# Reviewing a minibinder against a Flavobacteriaceae OmpH family protein

This site asks a binder to cover exposed hydrophobic side chains while accommodating the charged groups, amides and loop backbone around them. It belongs to an OmpH family outer membrane protein from Flavobacteriaceae, and the binder is a helical miniprotein of 65 residues. All structures and effects on binding described here are computed predictions, not laboratory measurements.

Target sequence: MKNIILVMALVFSTTLFGQDPILQKDAPQLQKKAFDITEKYNAQLALDGKQVILFEKKVEEFLIRREKIEKELKGRDKLNALFNLQTQETLEMNNILTRPQLDLYKQIKQEIQPLATVDN

Starting binder: MSEAERIIEEMRALVEEVREGEGEIYPPRVVEYAELQLALAEGDPDKAEQYYQHLQEVVELARQP

Modelled complex:
């Protein structure tokens, strides 16, 4: 009886973790970072309520991708991947931002999310 | 000379090295990035140390295989 109940709890837990690794794996640390980054952009972009939600989720998604690049790649390969990631994130923001907002996003991105990481 | 001016002079020397190594060590995107960091530092010297750190990290990554 106890062993069957324990196995059922383990199966239930593993199915929860297998649904969306973005939501499960790095949620507290990267969600806070995405929130902080989004607040910096919003100070200048004047995002509406729907845009804020979508923008923050997109930032978090790309923080997860960046973390993977930093763990798996080194040197010049890492650098090229980071350049490509920034380009891809900017293209995907086109689906969230208006054209004037996107133009300003591109101008301020180097200050808010520099390619090189500087620890605060 | 001020600390910011000293940092900017060091940045100019590093950017010149990057330009000279374009196509062998440094891809054109790295040269463009290096020139941007120098321009940012010259326009905002109070942040020159920050821009220099950004430049140094990218150059270090470019030097690694």
């Amino acid at each position: 009886m106890k062993n069957i109940i324990l196995v059922m709890a383990l199966v239930f837990s593993t199915t929860l973790f297998g649904q969306d690794p973005i939501l499960q794996k790095d949620a507290p640390q990267l969600q806070k970072k995405a929130f902080d980054i989004t607040e910096k952009y919003n100070a200048q972009l004047a995002l509406d309520g729907k845009q804020v939600i979508l923008f923050e989720k997109k930032v978090e998604e790309f923080l997860i991708r960046r973390e993977k690049i930093e763990k798996e790649l080194k040197g010049r390969d890492k650098l090229n991947a980071l350049f490509n990631l920034q380009t891809q994130e900017t293209l995907e923001m086109n689906n969230i931002l208006t054209r004037p907002q996107l133009d300003l996003y591109k101008q301020i991105k180097q200050e808010i999310q520099p390619l090189a990481t500087v620890d605060n | 000379m001020s600390e910011a001016e000293r940092i900017i002079e060091e940045m100019r020397a590093l950017v010149e090295e990057v330009r000279e190594g374009e196509g062998e060590i440094y891809p054109p995107r790295v040269v463009e990035y290096a020139e941007l960091q120098l321009a940012l530092a010259e326009g905002d010297p109070d942040k020159a140390e920050q821009y220099y750190q950004h430049l140094q990290e990218v150059v270090e990554l470019a030097r690694q295989p």

In the starting model, binder helix 2 sets R29 and Y33 against target F83, while helix 3 runs past target L79 and the loop from P114 to V118. The binder's C-terminal end meets target G75 and R76. Each variant is compared with the baseline, the best design up to that point.

## 1. Q64S

For the binder in complex with the target, Q64S is predicted to be an affinity-enhancing change. Binder Q64, in the C-terminal loop, rests against target G75 and shares a backbone hydrogen bond with target R76. Serine keeps the bond and gives up the G75 contact, so the contacts alone do not explain the gain. A short polar side chain may better suit the turn out of helix 3. Q64S joins the baseline.

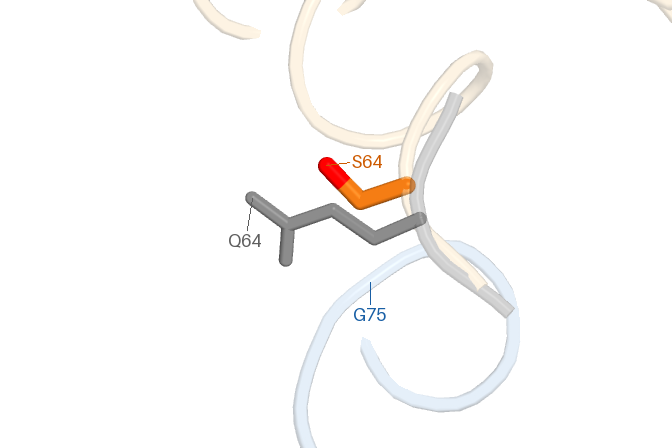
Q64S beside target G75, with the old side chain in gray, the new one in orange and the target in blue. Here and below, any dashes link polar atoms that lie close in one sampled model; the text counts only contacts that most of the models share.

## 2. A62M

Carrying A62M, the binder is expected to attach much less firmly. Binder A62, near the end of helix 3, only grazes target R76 and L79, and with methionine the complex cannot be modelled reliably. Light contact need not mean spare room, and a long side chain may crowd this end of the helix. Alanine stays.

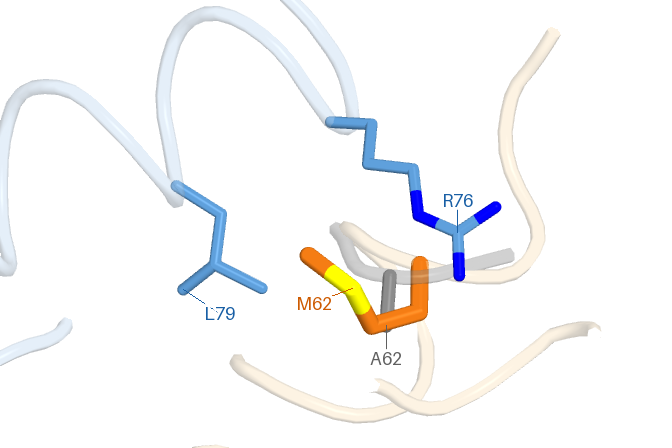
A62M overlaid on the earlier design's pose, with target R76 and L79.

## 3. A62Y

Bearing A62Y, the binder is predicted to bind far less strongly. Alanine's marginal contact with target R76 and L79 gives way to an uncertain placement of the binder. A rigid aromatic ring fares as poorly as flexible methionine, which suggests that bulk is the shared problem. The baseline is unchanged.

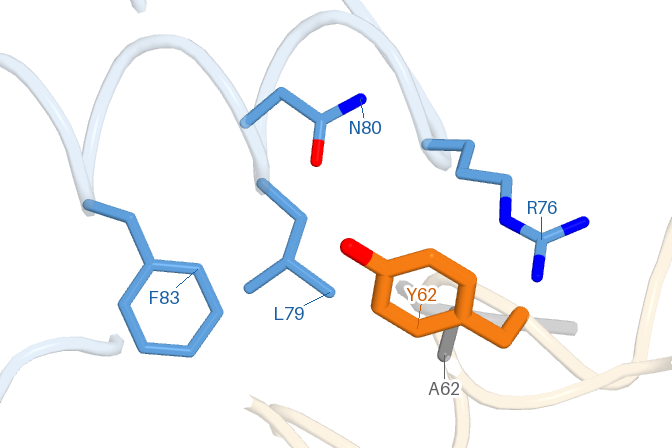
A62Y overlaid on the earlier design's pose, with target R76, L79, N80 and F83.

## 4. L61Y

Computed against the baseline, L61Y is strongly negative for binding. Binder L61, on helix 3, nestles against target G75 and L79 while its backbone hydrogen-bonds to that of R76. The tyrosine variant has no dependable bound arrangement. Its longer, flatter side chain may be unable to fill the same space while letting the backbones meet. Leucine is retained.

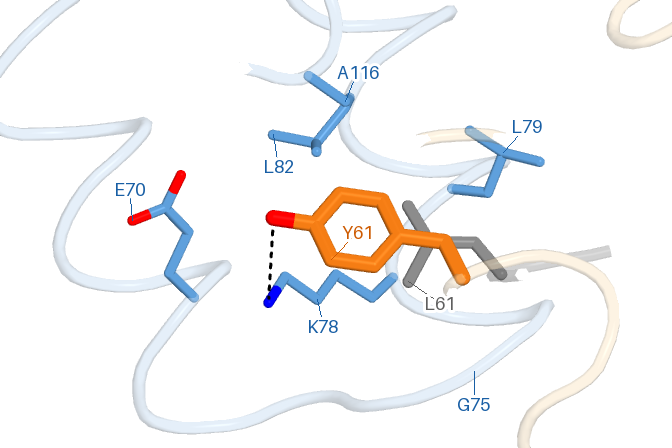
L61Y among target residues including G75, K78, L79 and L82.

## 5. V58L

When V58L is introduced into the baseline, predicted binding is greatly weakened. Binder V58 lies about a helical turn before L61 and also contacts target L79. Leucine preserves the hydrophobic character, yet the model no longer settles on a complex. The extra carbon and different branching probably disturb a close fit, and the mutation is dropped.

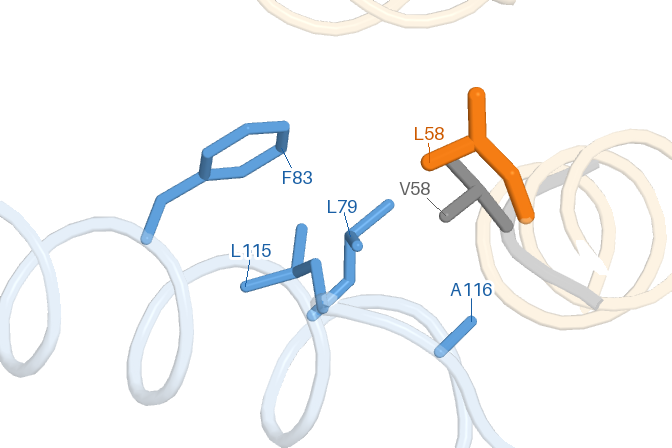
V58L with target L79, F83, L115 and A116.

## 6. R29G

In the modelled complex, R29G is an affinity-reducing change. Binder R29, on helix 2, lies against target F83 and hydrogen-bonds to N84, a pairing suited to arginine's long aliphatic stem and polar tip. Glycine offers neither and leaves the binding geometry uncertain. Its flexibility may also destabilize the helix. The baseline keeps arginine.

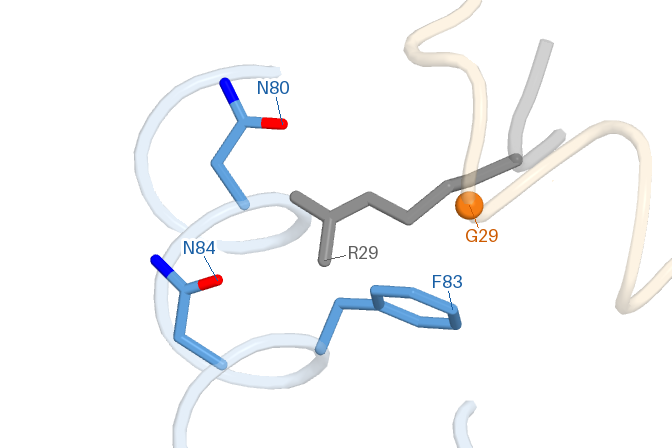
R29G with target N80, F83 and N84.

## 7. Y33H

With Y33H, the binder is predicted to hold the target more firmly. Binder Y33, on helix 2, touches target F83 and L115, whereas histidine in this model touches only L115. The gain is therefore not explained by added contact, though a smaller ring may let the helix seat more comfortably. Y33H is carried forward with Q64S.

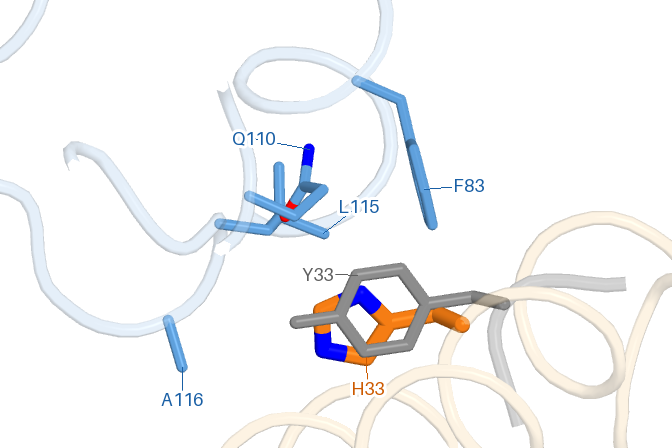
Y33H with target F83, Q110, L115 and A116.

## 8. Q37A

The binder bearing Q37A is expected to bind much less strongly. Binder Q37, on helix 2, merely brushes target Q110, yet the alanine variant cannot be placed with confidence. So faint a contact does not account for so large a loss. The amide may have a polar role that this baseline model does not show. Glutamine stays.

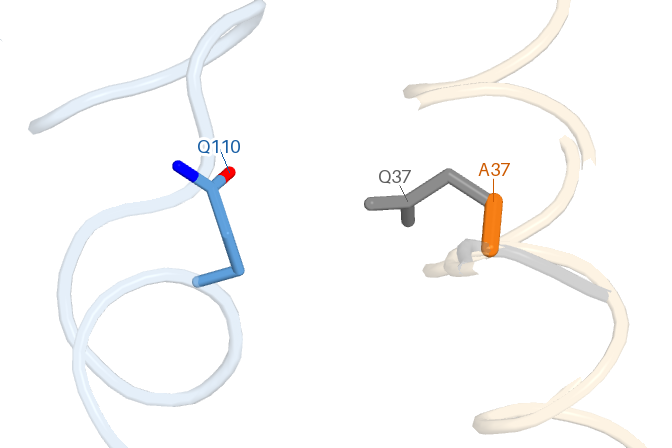
Q37A overlaid on the earlier design's pose, with target Q110.

## 9. L61F

Relative to the baseline, the computed outcome of L61F is strongly negative. Binder L61 now contacts target G75, K78 and L79, alongside its backbone bond to R76, and phenylalanine yields no trustworthy complex. Since phenylalanine lacks tyrosine's hydroxyl, the size or shape of the ring is the likelier difficulty for both. The mutation is set aside.

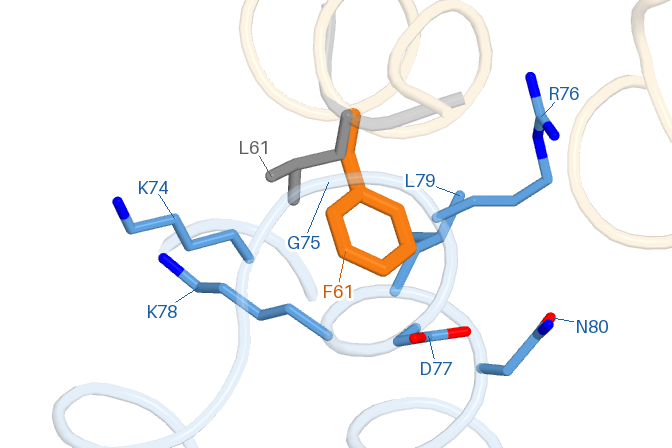
L61F overlaid on the earlier design's pose, with target residues K74 through N80.

## 10. V58K

Introducing V58K sharply weakens predicted binding. The binder's valine supplies a compact nonpolar surface to target L79, while lysine leaves the docking unresolved. Placing a charge there is probably costly, but uncharged leucine also does badly, so excess length may matter in both variants. V58 remains.

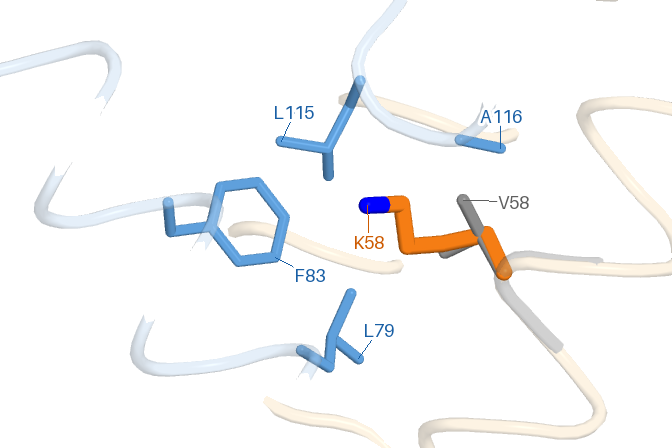
V58K overlaid on the earlier design's pose, with target L79, F83, L115 and A116.

## 11. S64A

S64A is modelled as a change that reduces affinity. Alanine in the binder's terminal loop still makes a backbone hydrogen bond to target R76. Elsewhere, binder H33 gains contact with target F83 and binder K47 forms a salt bridge with target E111, but binder L61 loses contact with target K78. These mixed shifts give no clear cause, although serine's hydroxyl may help shape the end of the helix. Serine is kept.

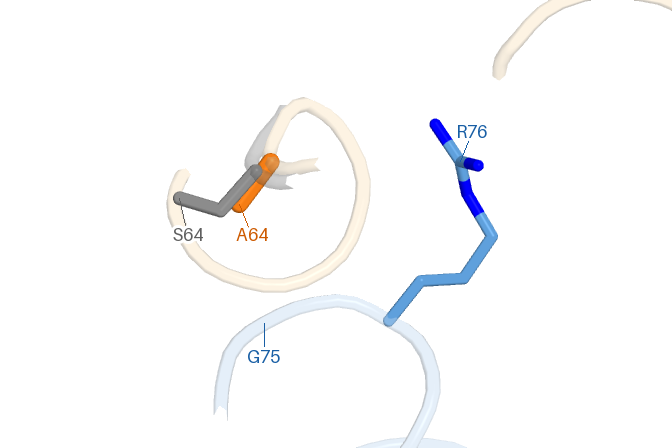
S64A with target G75 and R76.

## 12. L61E

Carrying L61E, the binder is predicted to attach far less firmly. Leucine's fit against target G75, K78 and L79 is replaced by no reliable arrangement. Target R76 and K78 might look like partners for a carboxylate, but the position appears to need leucine's nonpolar shape, and removing water from glutamate is expensive. The baseline stands.

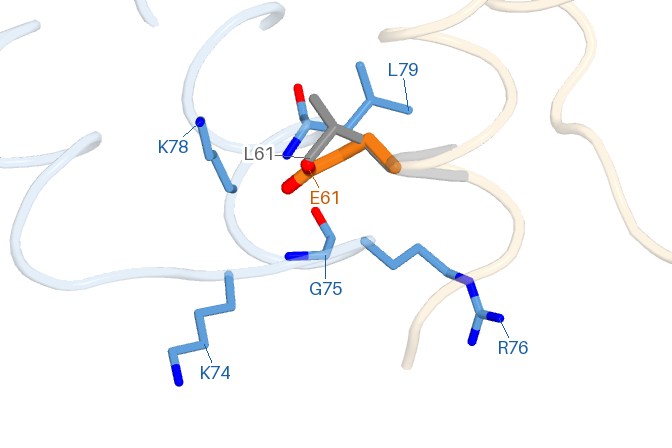
L61E overlaid on the earlier design's pose, with target K74, G75, R76, K78 and L79.

## 13. S64Q

With the S64Q substitution, the binder is expected to bind less strongly. Restoring glutamine recovers the contact with target G75, keeps the backbone bond to R76 and adds a salt bridge between binder K47 and target E111. The added contacts do not explain the decline, but it repeats the preference for serine, now with H33 present. S64 stays.

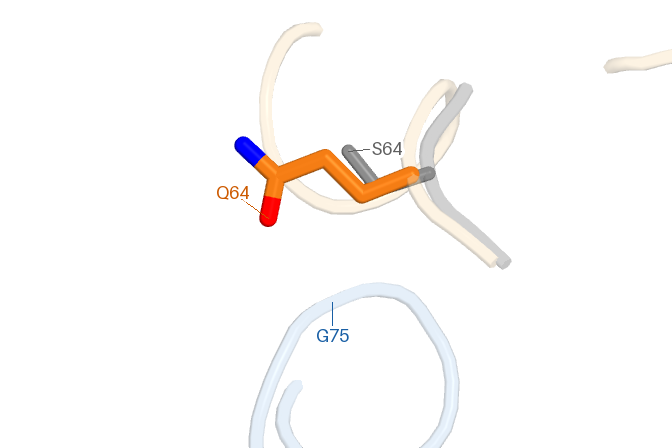
S64Q beside target G75.

## 14. L61Q

Compared with the baseline, L61Q computes as strongly negative for binding. Where leucine lies against target G75, K78 and L79, glutamine gives no convincing bound structure. Charge alone therefore seems insufficient to explain the glutamate result. Together with the aromatic variants, this points to a need for both aliphatic character and a particular shape, and L61 is retained.

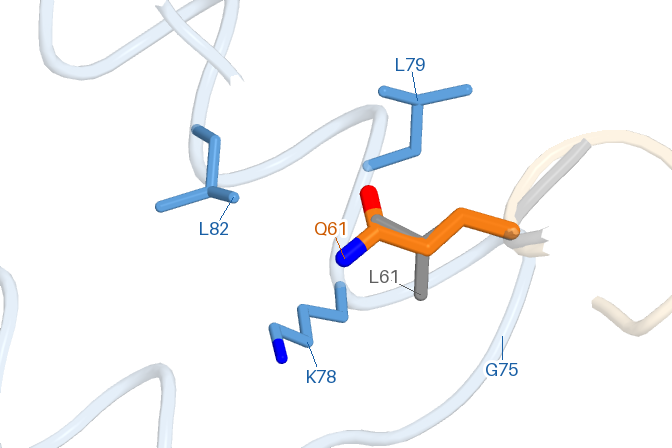
L61Q overlaid on the earlier design's pose, with target G75, K78, L79 and L82.

## 15. L40F

When L40F is made in the baseline, predicted binding is weakened. Binder L40, on helix 2, only just reaches target Q110. Phenylalanine lies against both Q110 and E111, and binder Y51 gains a hydrogen bond to target E111. These contacts leave the loss unexplained, though a large nonpolar ring may shield polar target groups from water. The mutation is not adopted.

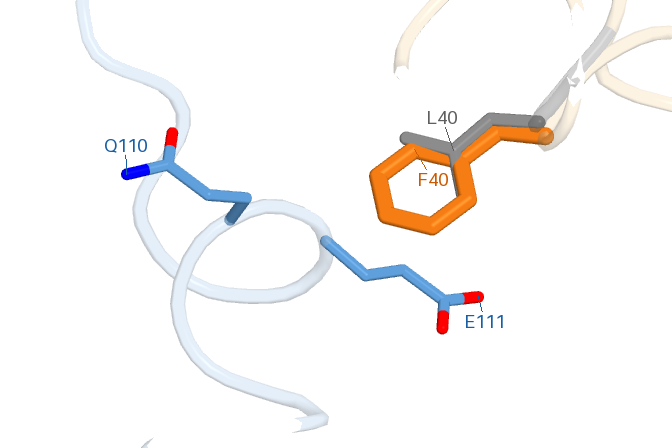
L40F with target Q110 and E111.

## 16. E57A

For the complex, E57A is predicted to be a strongly affinity-enhancing change. Binder E57, on helix 3, contacts only target A116 in the baseline, whereas alanine fits against A116, T117 and V118. Farther away, binder Q37 gains a hydrogen bond to target Q110, and binder L40 and K47 settle against target Q110 and E111, respectively. Removing a long polar side chain plausibly lets the helix approach this largely nonpolar loop. E57A joins Y33H and Q64S in the baseline.

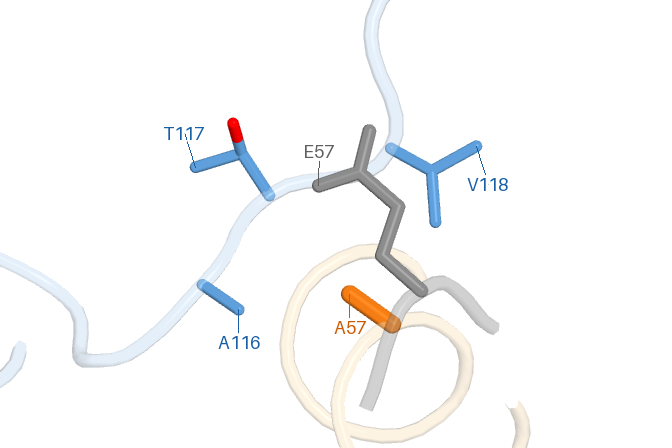
E57A with target A116, T117 and V118.

## 17. A57Q

A binder carrying A57Q is expected to grip the target much less firmly. Glutamine still reaches target A116, T117 and V118, but binder Q37 loses its hydrogen bond to target Q110 and binder L40 loses its contact there. Neutral glutamine and charged glutamate both fall far short of alanine, suggesting that small size matters more than removing the charge. A57 is kept.

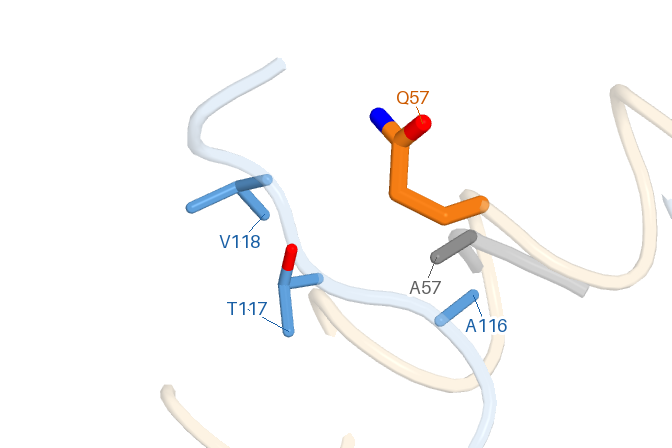
A57Q with target A116, T117 and V118.

## 18. L36T

Bearing L36T, the binder is predicted to bind with about the same strength. Binder L36, on helix 2, rests on target Q110, which threonine scarcely reaches. The hydrogen bond from binder Q37 to Q110 also disappears, as does the packing of binder L40 against Q110 and of binder K47 against target E111. These contacts appear dispensable here, which cautions against crediting them with the large effects at position 57. The baseline keeps leucine.

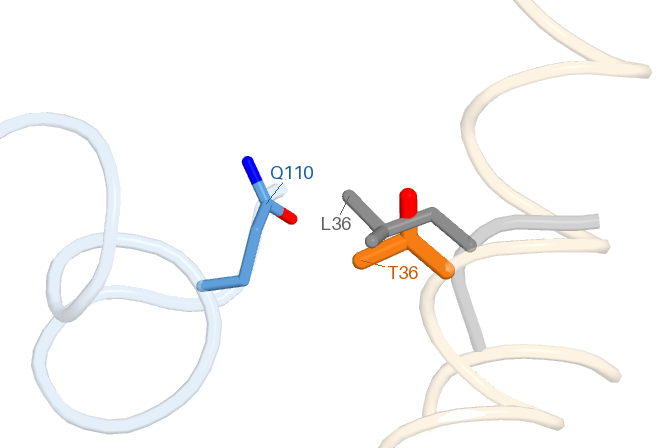
L36T beside target Q110.

## The resulting design and what the target wants

The best design combines Y33H, E57A and Q64S. It is predicted to bind far better than the starting binder, and its interface is modelled with confidence.

Final binder: MSEAERIIEEMRALVEEVREGEGEIYPPRVVEHAELQLALAEGDPDKAEQYYQHLQAVVELARSP

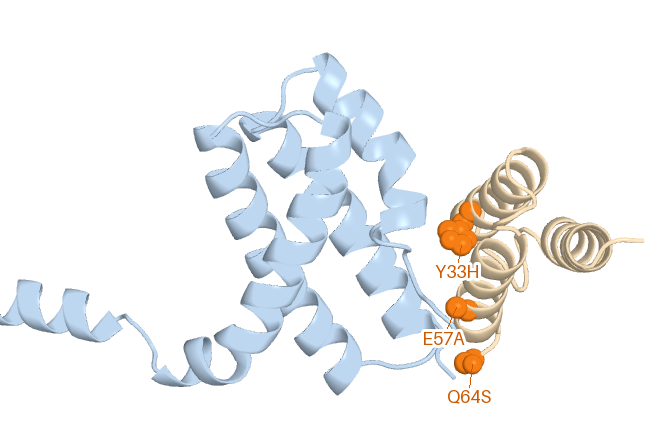
The whole final complex, with the target in pale blue, the binder in pale orange and the side chains that differ from the start as orange spheres.

The predictions favor a closely fitted aliphatic face on binder helix 3. Alanine at 57 lies against target A116 to V118, valine at 58 meets target L79 and L115, and leucine at 61 fits against target G75, K78 and L79. Binder L61, A62 and S64 hold target R76 through backbone hydrogen bonds, with a small residue preferred at 62 and serine preferred over alanine or glutamine at 64.

On helix 2, they favor arginine over glycine at 29, facing target F83 and N84, and histidine over tyrosine at 33, which meets target F83 and L115 in the final model. Glutamine at 37, near target Q110, is worth preserving, although its hydrogen bond does not seem to be the whole reason. Binder V30, K47 and H54 also contact the target, but their preferences are untested.

The changes to avoid, by these predictions, are longer or bulkier side chains at 57, 58 and 62, aromatic or polar replacements at 61, truncation at 29 or 37, and phenylalanine at 40. At this site, a close fit appears to be a better guide to predicted binding than additional contacts.